User: How can a small helical binder grip a site on endolysin where hydrophobic side chains lie among loops with exposed, polar backbone?

Target endolysin: MMKLSKYGEDFIVREEGEHLTAYRDSVGIWTIGVGHTGEVDGEPVGRGMAISAVKSREVFRLDISRFENAVNDLVRVQLNQNQFDALVSLVFNIGTGAFAHSTLLKRLNAGDYSGAAEAFLMWRNAGGKPILLNRRKREKALFEKVG

Starting minibinder: NPLLRRILELARQIREVAKHVGDPEARSRLQQLFREMYQASEELAEDPRASEEEREIGEEVLAEFRKMAAEQGFNFGGLPPEFDRFLRELIRRQ

This is the structural model for those sequences.
Amino acid sequence: MMKLSKYGEDFIVREEGEHLTAYRDSVGIWTIGVGHTGEVDGEPVGRGMAISAVKSREVFRLDISRFENAVNDLVRVQLNQNQFDALVSLVFNIGTGAFAHSTLLKRLNAGDYSGAAEAFLMWRNAGGKPILLNRRKREKALFEKVG
Amino acid sequence: NPLLRRILELARQIREVAKHVGDPEARSRLQQLFREMYQASEELAEDPRASEEEREIGEEVLAEFRKMAAEQGFNFGGLPPEFDRFLRELIRRQ
Repeated sequence: MMKLSKYGEDFIVREEGEHLTAYRDSVGIWTIGVGHTGEVDGEPVGRGMAISAVKSREVFRLDISRFENAVNDLVRVQLNQNQFDALVSLVFNIGTGAFAHSTLLKRLNAGDYSGAAEAFLMWRNAGGKPILLNRRKREKALFEKVG
Repeated sequence: NPLLRRILELARQIREVAKHVGDPEARSRLQQLFREMYQASEELAEDPRASEEEREIGEEVLAEFRKMAAEQGFNFGGLPPEFDRFLRELIRRQ
């Protein structure tokens, strides 16, 4: 069972952004930390909530485990740490359901690592615009990074 | 009420599009549909022309969106089973 590296944690935080005061996202959902919704220490995220950087990372580590589990459970070929970190970053952003049915996963499980790397770029849109393409390119580069 | 009709149509579209979440275009469409449903529900919840029952439906949808976000975050890639059941019941009730 692989776990996100420290480098992978920092990578995802940079890509997602980190907000220590609550804000409403584009759909109006109260959000804090590294894309966290729901509760912090039993309190619903809402107007005026603020957390420390330490708390933000604590919450992030709890949130990330299901995405680590999805990569560990669904990928049936060998991964190095860079590949694992890149996949977790992608799955955190697109969701476990999308990953489970993705062309990327199909190619990867067929042993087509270069085709899987290219498939990162398929997930380029948010709100109908290709605003995620540069993020996908950075994740692809991490996936292809030599050890 | 036209807002309620819009919400029900969005619910049907969400359930259909969610079947194809492994396709990036379908996932992107699903996120767009979520945004539209959330906005329509906010409007319905505060619509002075709506019945009290209709405004309560708007609040129900908003509450379900909050539960969905708490369970899987907003950028999850699909339709959680609990939210799918809610949408199915919402359509059936009308």

Reply: It has to cover the greasy patches while giving hydrogen-bond partners to any backbone it shields from water. All structures and binding effects here are computed, not measured. Each mutant is compared with the parent, the best design so far, and residues belong to the binder unless marked as the target's.

User: Does G22V/G77Q compromise binding?

Reply: Yes, predicted binding suffers, and no reliable pose emerges. In the parent's loops, G22 grazes target H101, while G77 hydrogen-bonds backbone to backbone with target I94 and A98. Side chains may crowd such close approaches.

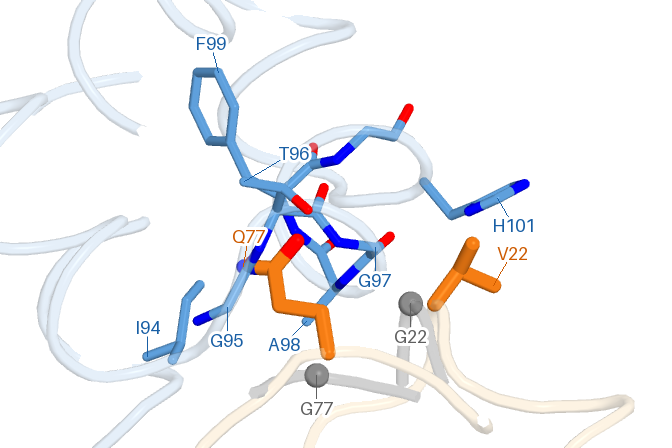
G22V/G77Q overlaid on the parent's pose near target I94, A98 and H101, with old residues gray, new ones orange and the target's blue. Throughout, dashed lines are the polar contacts of just the one model drawn; only those that persist from model to model count as bonds in the text.

User: How does A70I/E71I alter recognition?

Reply: Predicted recognition worsens. These helix 3 positions originally skim target T37, G38 and R66. Branched isoleucines add bulk and remove a negative charge near the arginine, but the mutant's placement is too uncertain to show which matters.

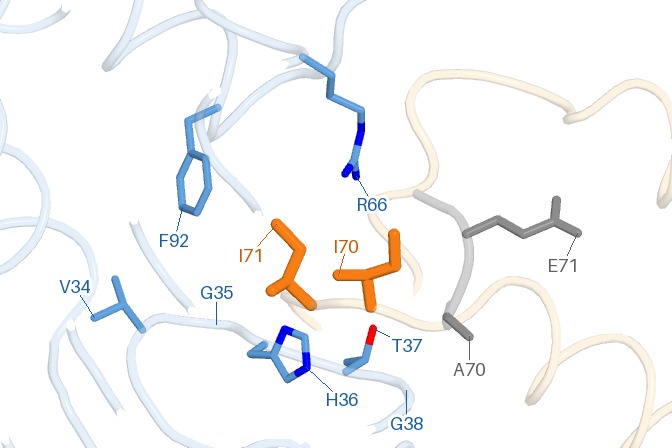
A70I/E71I overlaid on the parent's pose near target T37, G38 and R66.

User: Does P24Y/A69Y gain or lose affinity?

Reply: It loses predicted affinity and has no dependable pose. P24 in helix 2 rests against target M122 and W123, and A69 in helix 3 against target I29. Either spot may be too tight for tyrosine.

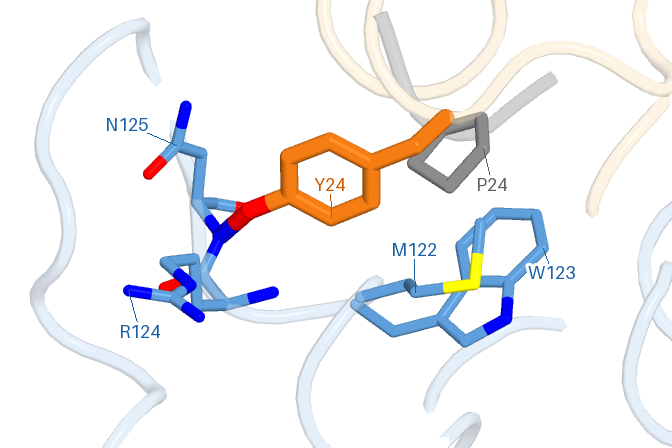
P24Y beside target M122 and W123.

User: Is G22N/F76I bad news for binding?

Reply: Yes, the prediction is worse. One loop loses its flexible glycine, and another loses a ring that brushes target I94 and G95. Without a trustworthy pose, the cause stays open.

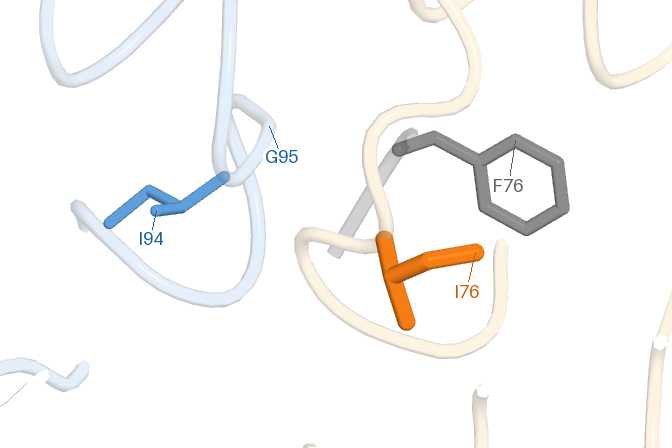
F76I beside target I94 and G95.

User: Does P24A/F65Y weaken binding relative to the parent?

Reply: Yes, modelled binding weakens, and the pose is unresolved. Alanine offers target M122 and W123 less surface than proline. F65 has no stable target contact, so an added hydroxyl might act through the binder's own fold.

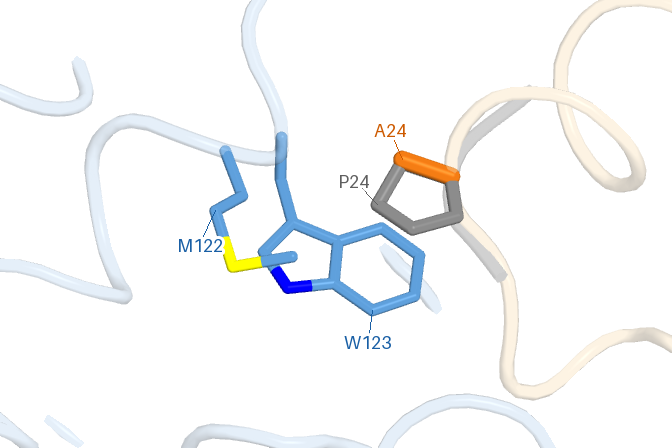
P24A overlaid on the parent's pose near target M122 and W123.

User: What does D23F/A70S do to recognition?

Reply: Computed recognition declines, with no clear placement. Loop residue D23 only grazes target W123, and A70 is similarly peripheral, so the contacts don't explain it.

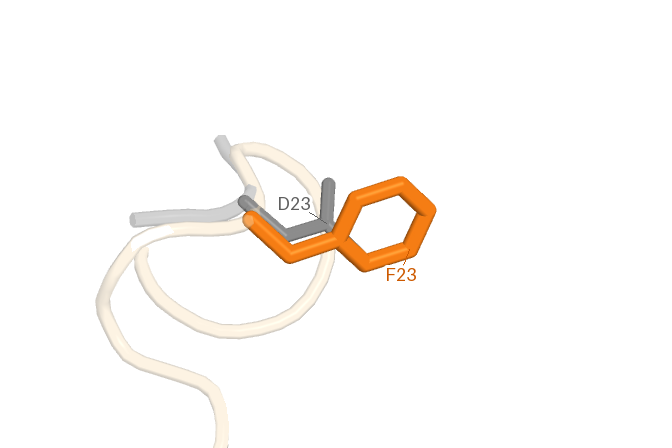
D23F overlaid on the parent's pose, with no target residue close enough to draw.

User: Tell me whether P24M/A70Y gains or loses affinity.

Reply: It is expected to lose affinity. Methionine could suit target M122 and W123 but lacks proline's rigidity, while tyrosine may crowd target T37 and G38. No reliable pose supports either guess.

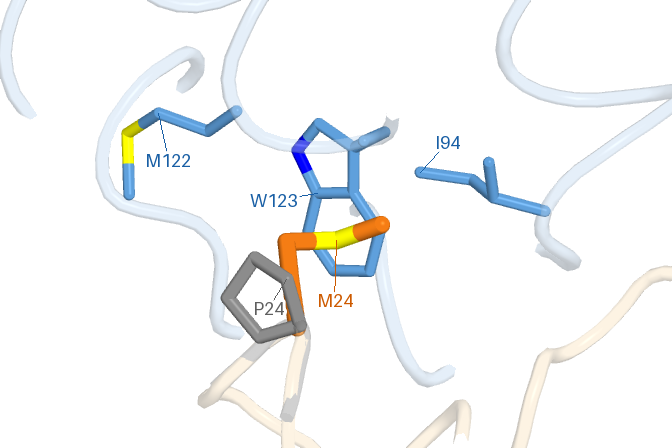
P24M overlaid on the parent's pose near target M122 and W123.

User: Is F65S/N75S bad for binding?

Reply: Yes, predicted binding drops, leaving the pose uncertain. Loop residue N75 bonds to target G95 through its backbone, which serine could also do. Losing the F65 ring might instead loosen the binder's core.

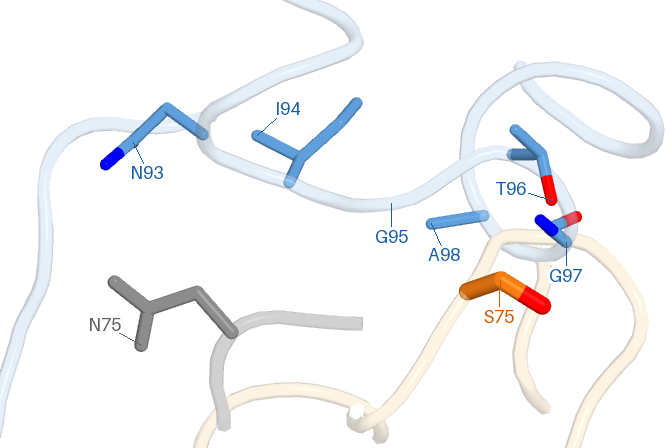
N75S overlaid on the parent's pose near target I94 and G95.

User: Does G22Y/A70K compromise binding?

Reply: Yes, it is computed to bind worse, so the start remains the parent. Small residues bordering target H101 and T37 become large ones. Crowding is plausible, though the mutant cannot be placed reliably.

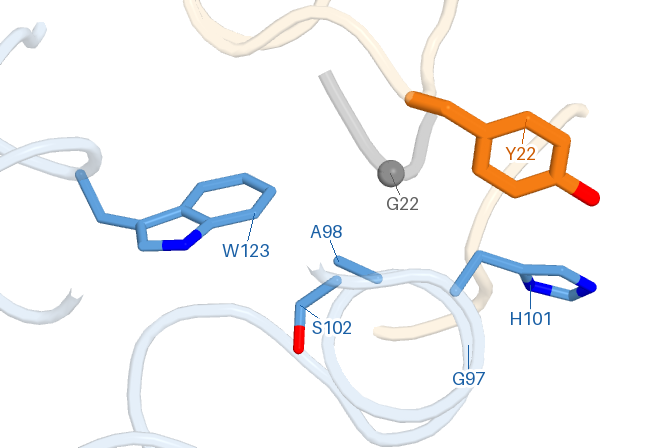
G22Y near target A98, H101, S102 and W123.

User: How does R27H/S28D change recognition?

Reply: Predicted recognition improves greatly, and this becomes the parent. In helix 2, H27 keeps arginine's contacts with target I94 and W123, drops the bond to target N93 and adds packing against target A98. Where S28 only skims a target loop, D28 lies against target N125 and A126 and hydrogen-bonds to the backbone of target G127 and G128. Carboxylates suit backbone NH groups, which may explain the gain, though neither edit appears alone. N75 loses its bond to target G95.

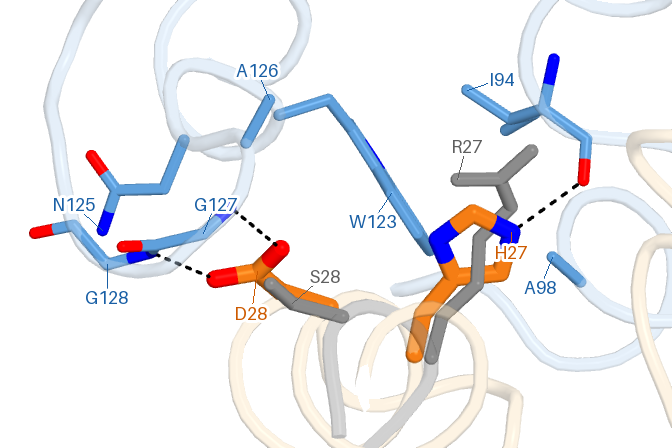
R27H/S28D among target I94, A98, W123 and N125 through G128.

User: Does affinity rise or fall with E71Y/F74Y?

Reply: Neither; predicted affinity is about the same, and the parent stays. Y71 gains a backbone hydrogen bond to target R66. Loop position 74 trades hydrophobic contact with target V27 and I29 for packing and a hydrogen bond with target D25, perhaps an even exchange.

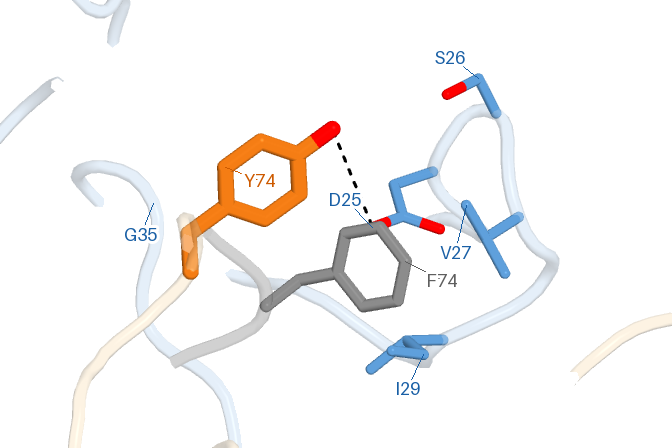
F74Y near target D25, V27 and I29.

User: Is P24I/D28Q bad news?

Reply: Yes, predicted binding is far worse, with no credible pose. The mutant replaces both the proline against target W123 and the aspartate holding target G127 and G128, possibly loosening neighbouring anchors together.

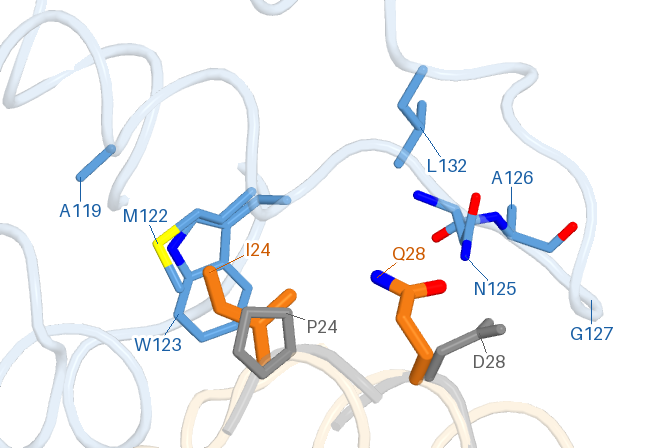
P24I/D28Q overlaid on the parent's pose near target M122, W123, N125 and G127.

User: Does P24E/A70Q impair binding?

Reply: Yes, modelled binding is poorer. E24 retains proline's partners and adds a hydrogen bond to the backbone of target N125, while Q70 brushes target G38 but no longer T37. Partly burying a charge, or losing rigidity, may outweigh the new bond.

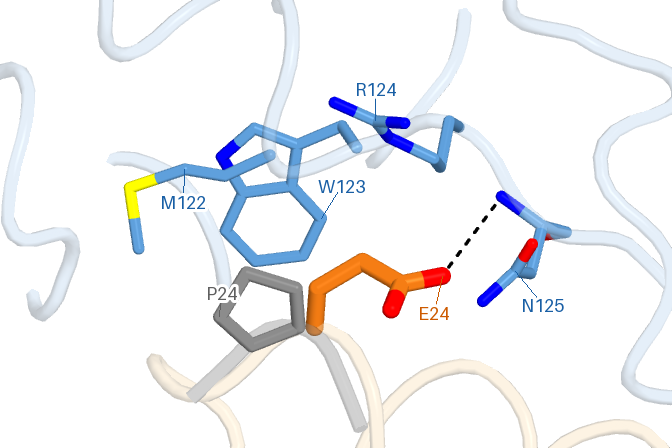
P24E beside target M122, W123 and N125.

User: How does P24L/H27W affect recognition?

Reply: Predicted recognition worsens sharply. W27 keeps histidine's contacts and reaches target L132, but L24 exchanges target M122 for N125, and D28 stops resting against that asparagine. The larger residues may disturb the aspartate's fit.

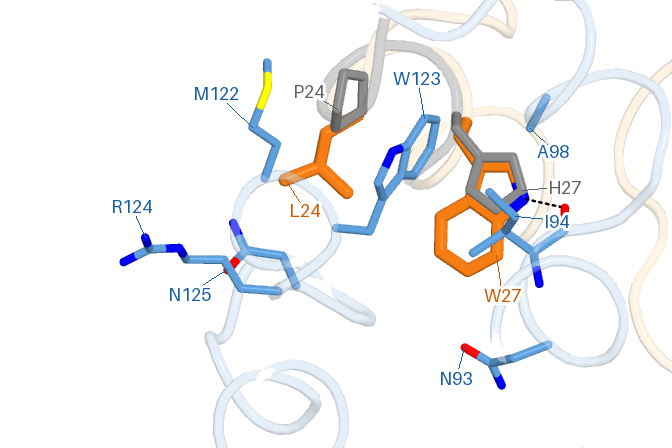
P24L/H27W near target I94, A98, W123 and N125.

User: Does D28Q/A70N gain or lose affinity?

Reply: It loses computed affinity, although N70 gains a hydrogen bond to the backbone of target E39. Q28 keeps target N125 and G128 but loses target A126 and G127, suggesting that a longer, neutral side chain fits this loop less well.

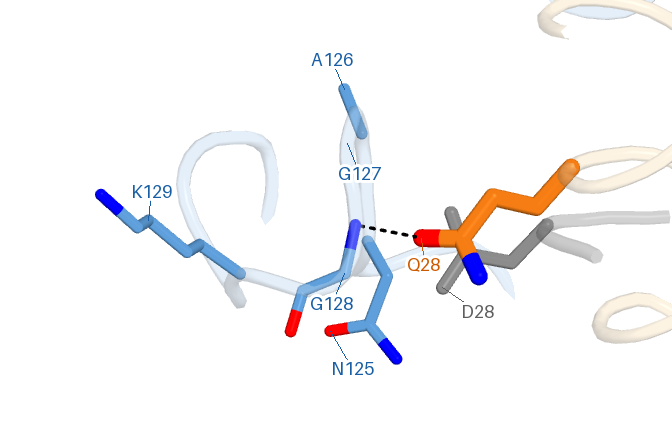
D28Q beside target N125 through K129.

User: Is R35K/Q72H bad news for binding?

Reply: No, predicted binding improves, making this the parent. K35 in helix 2 still leans on target V27, and H72 in helix 3 keeps the backbone bond to target R66. Elsewhere, N75 gains packing against target I94. That may help, but the edited residues' own contacts don't explain the gain.

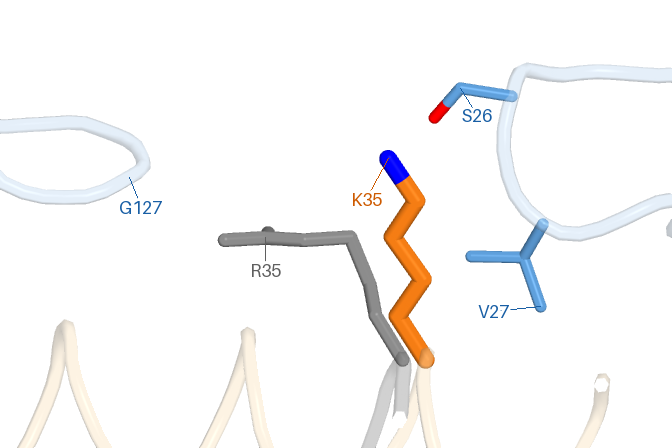
R35K near target S26, V27 and G127.

User: Does G22L/G73Y compromise binding?

Reply: Yes, severely, according to the prediction. L22 loses glycine's light contacts, and Y73 brushes target G97 instead of T37 and R66. The binder shifts, perhaps to accommodate bulkier loops. F34 gains contact with target V27, and A70 and E71 with target R66, but P24 leaves target M122 and W123, and H27 loses its bond to target I94.

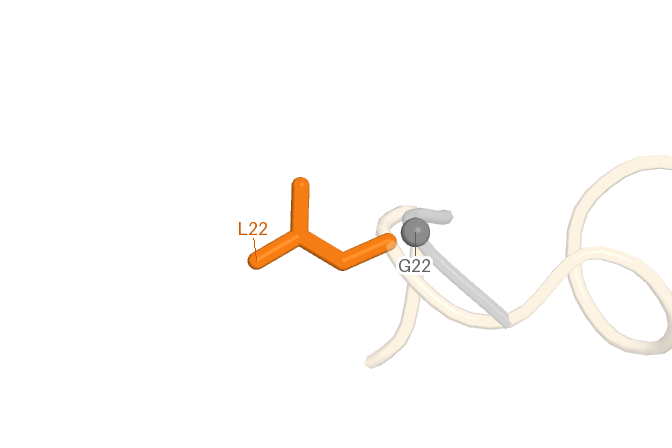
G22L with the parent overlaid on the new pose and no target residue close enough to draw.

User: Which design ranks best overall?

Reply: The one carrying R27H/S28D/R35K/Q72H, which ranks far above the start and has a confidently predicted interface.

Its sequence: NPLLRRILELARQIREVAKHVGDPEAHDRLQQLFKEMYQASEELAEDPRASEEEREIGEEVLAEFRKMAAEHGFNFGGLPPEFDRFLRELIRRQ

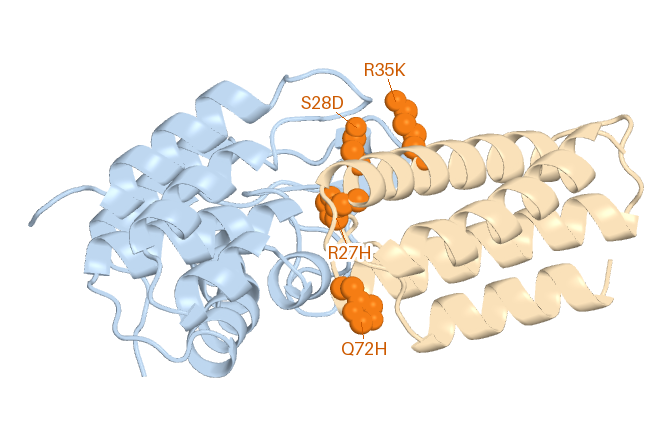
The final complex, with the target pale blue, the binder pale orange and side chains that differ from the start as orange spheres.

User: What does this target want from a binder?

Reply: The predictions favor a helix 2 with compact P24 against target M122 and W123, a modest ring like H27 against target I94 and A98, and a short carboxylate, D28, at the backbone of target G127 and G128. K35, Y38 and the loop's F74 cover the hydrophobic patch around target V27, while acidic E42 pairs with target R24. The backbones of A69, H72 and G77 bond to target T37, R66 and A98 respectively, and the N75 amide bonds to the backbone of target N93.

Mutants that replace G22, P24 or A70, or lengthen D28 to glutamine, all rank lower, though paired edits leave individual blame uncertain. The predictions thus favor keeping those positions small and avoiding bulk that buys a new contact at the expense of the helix 2 fit.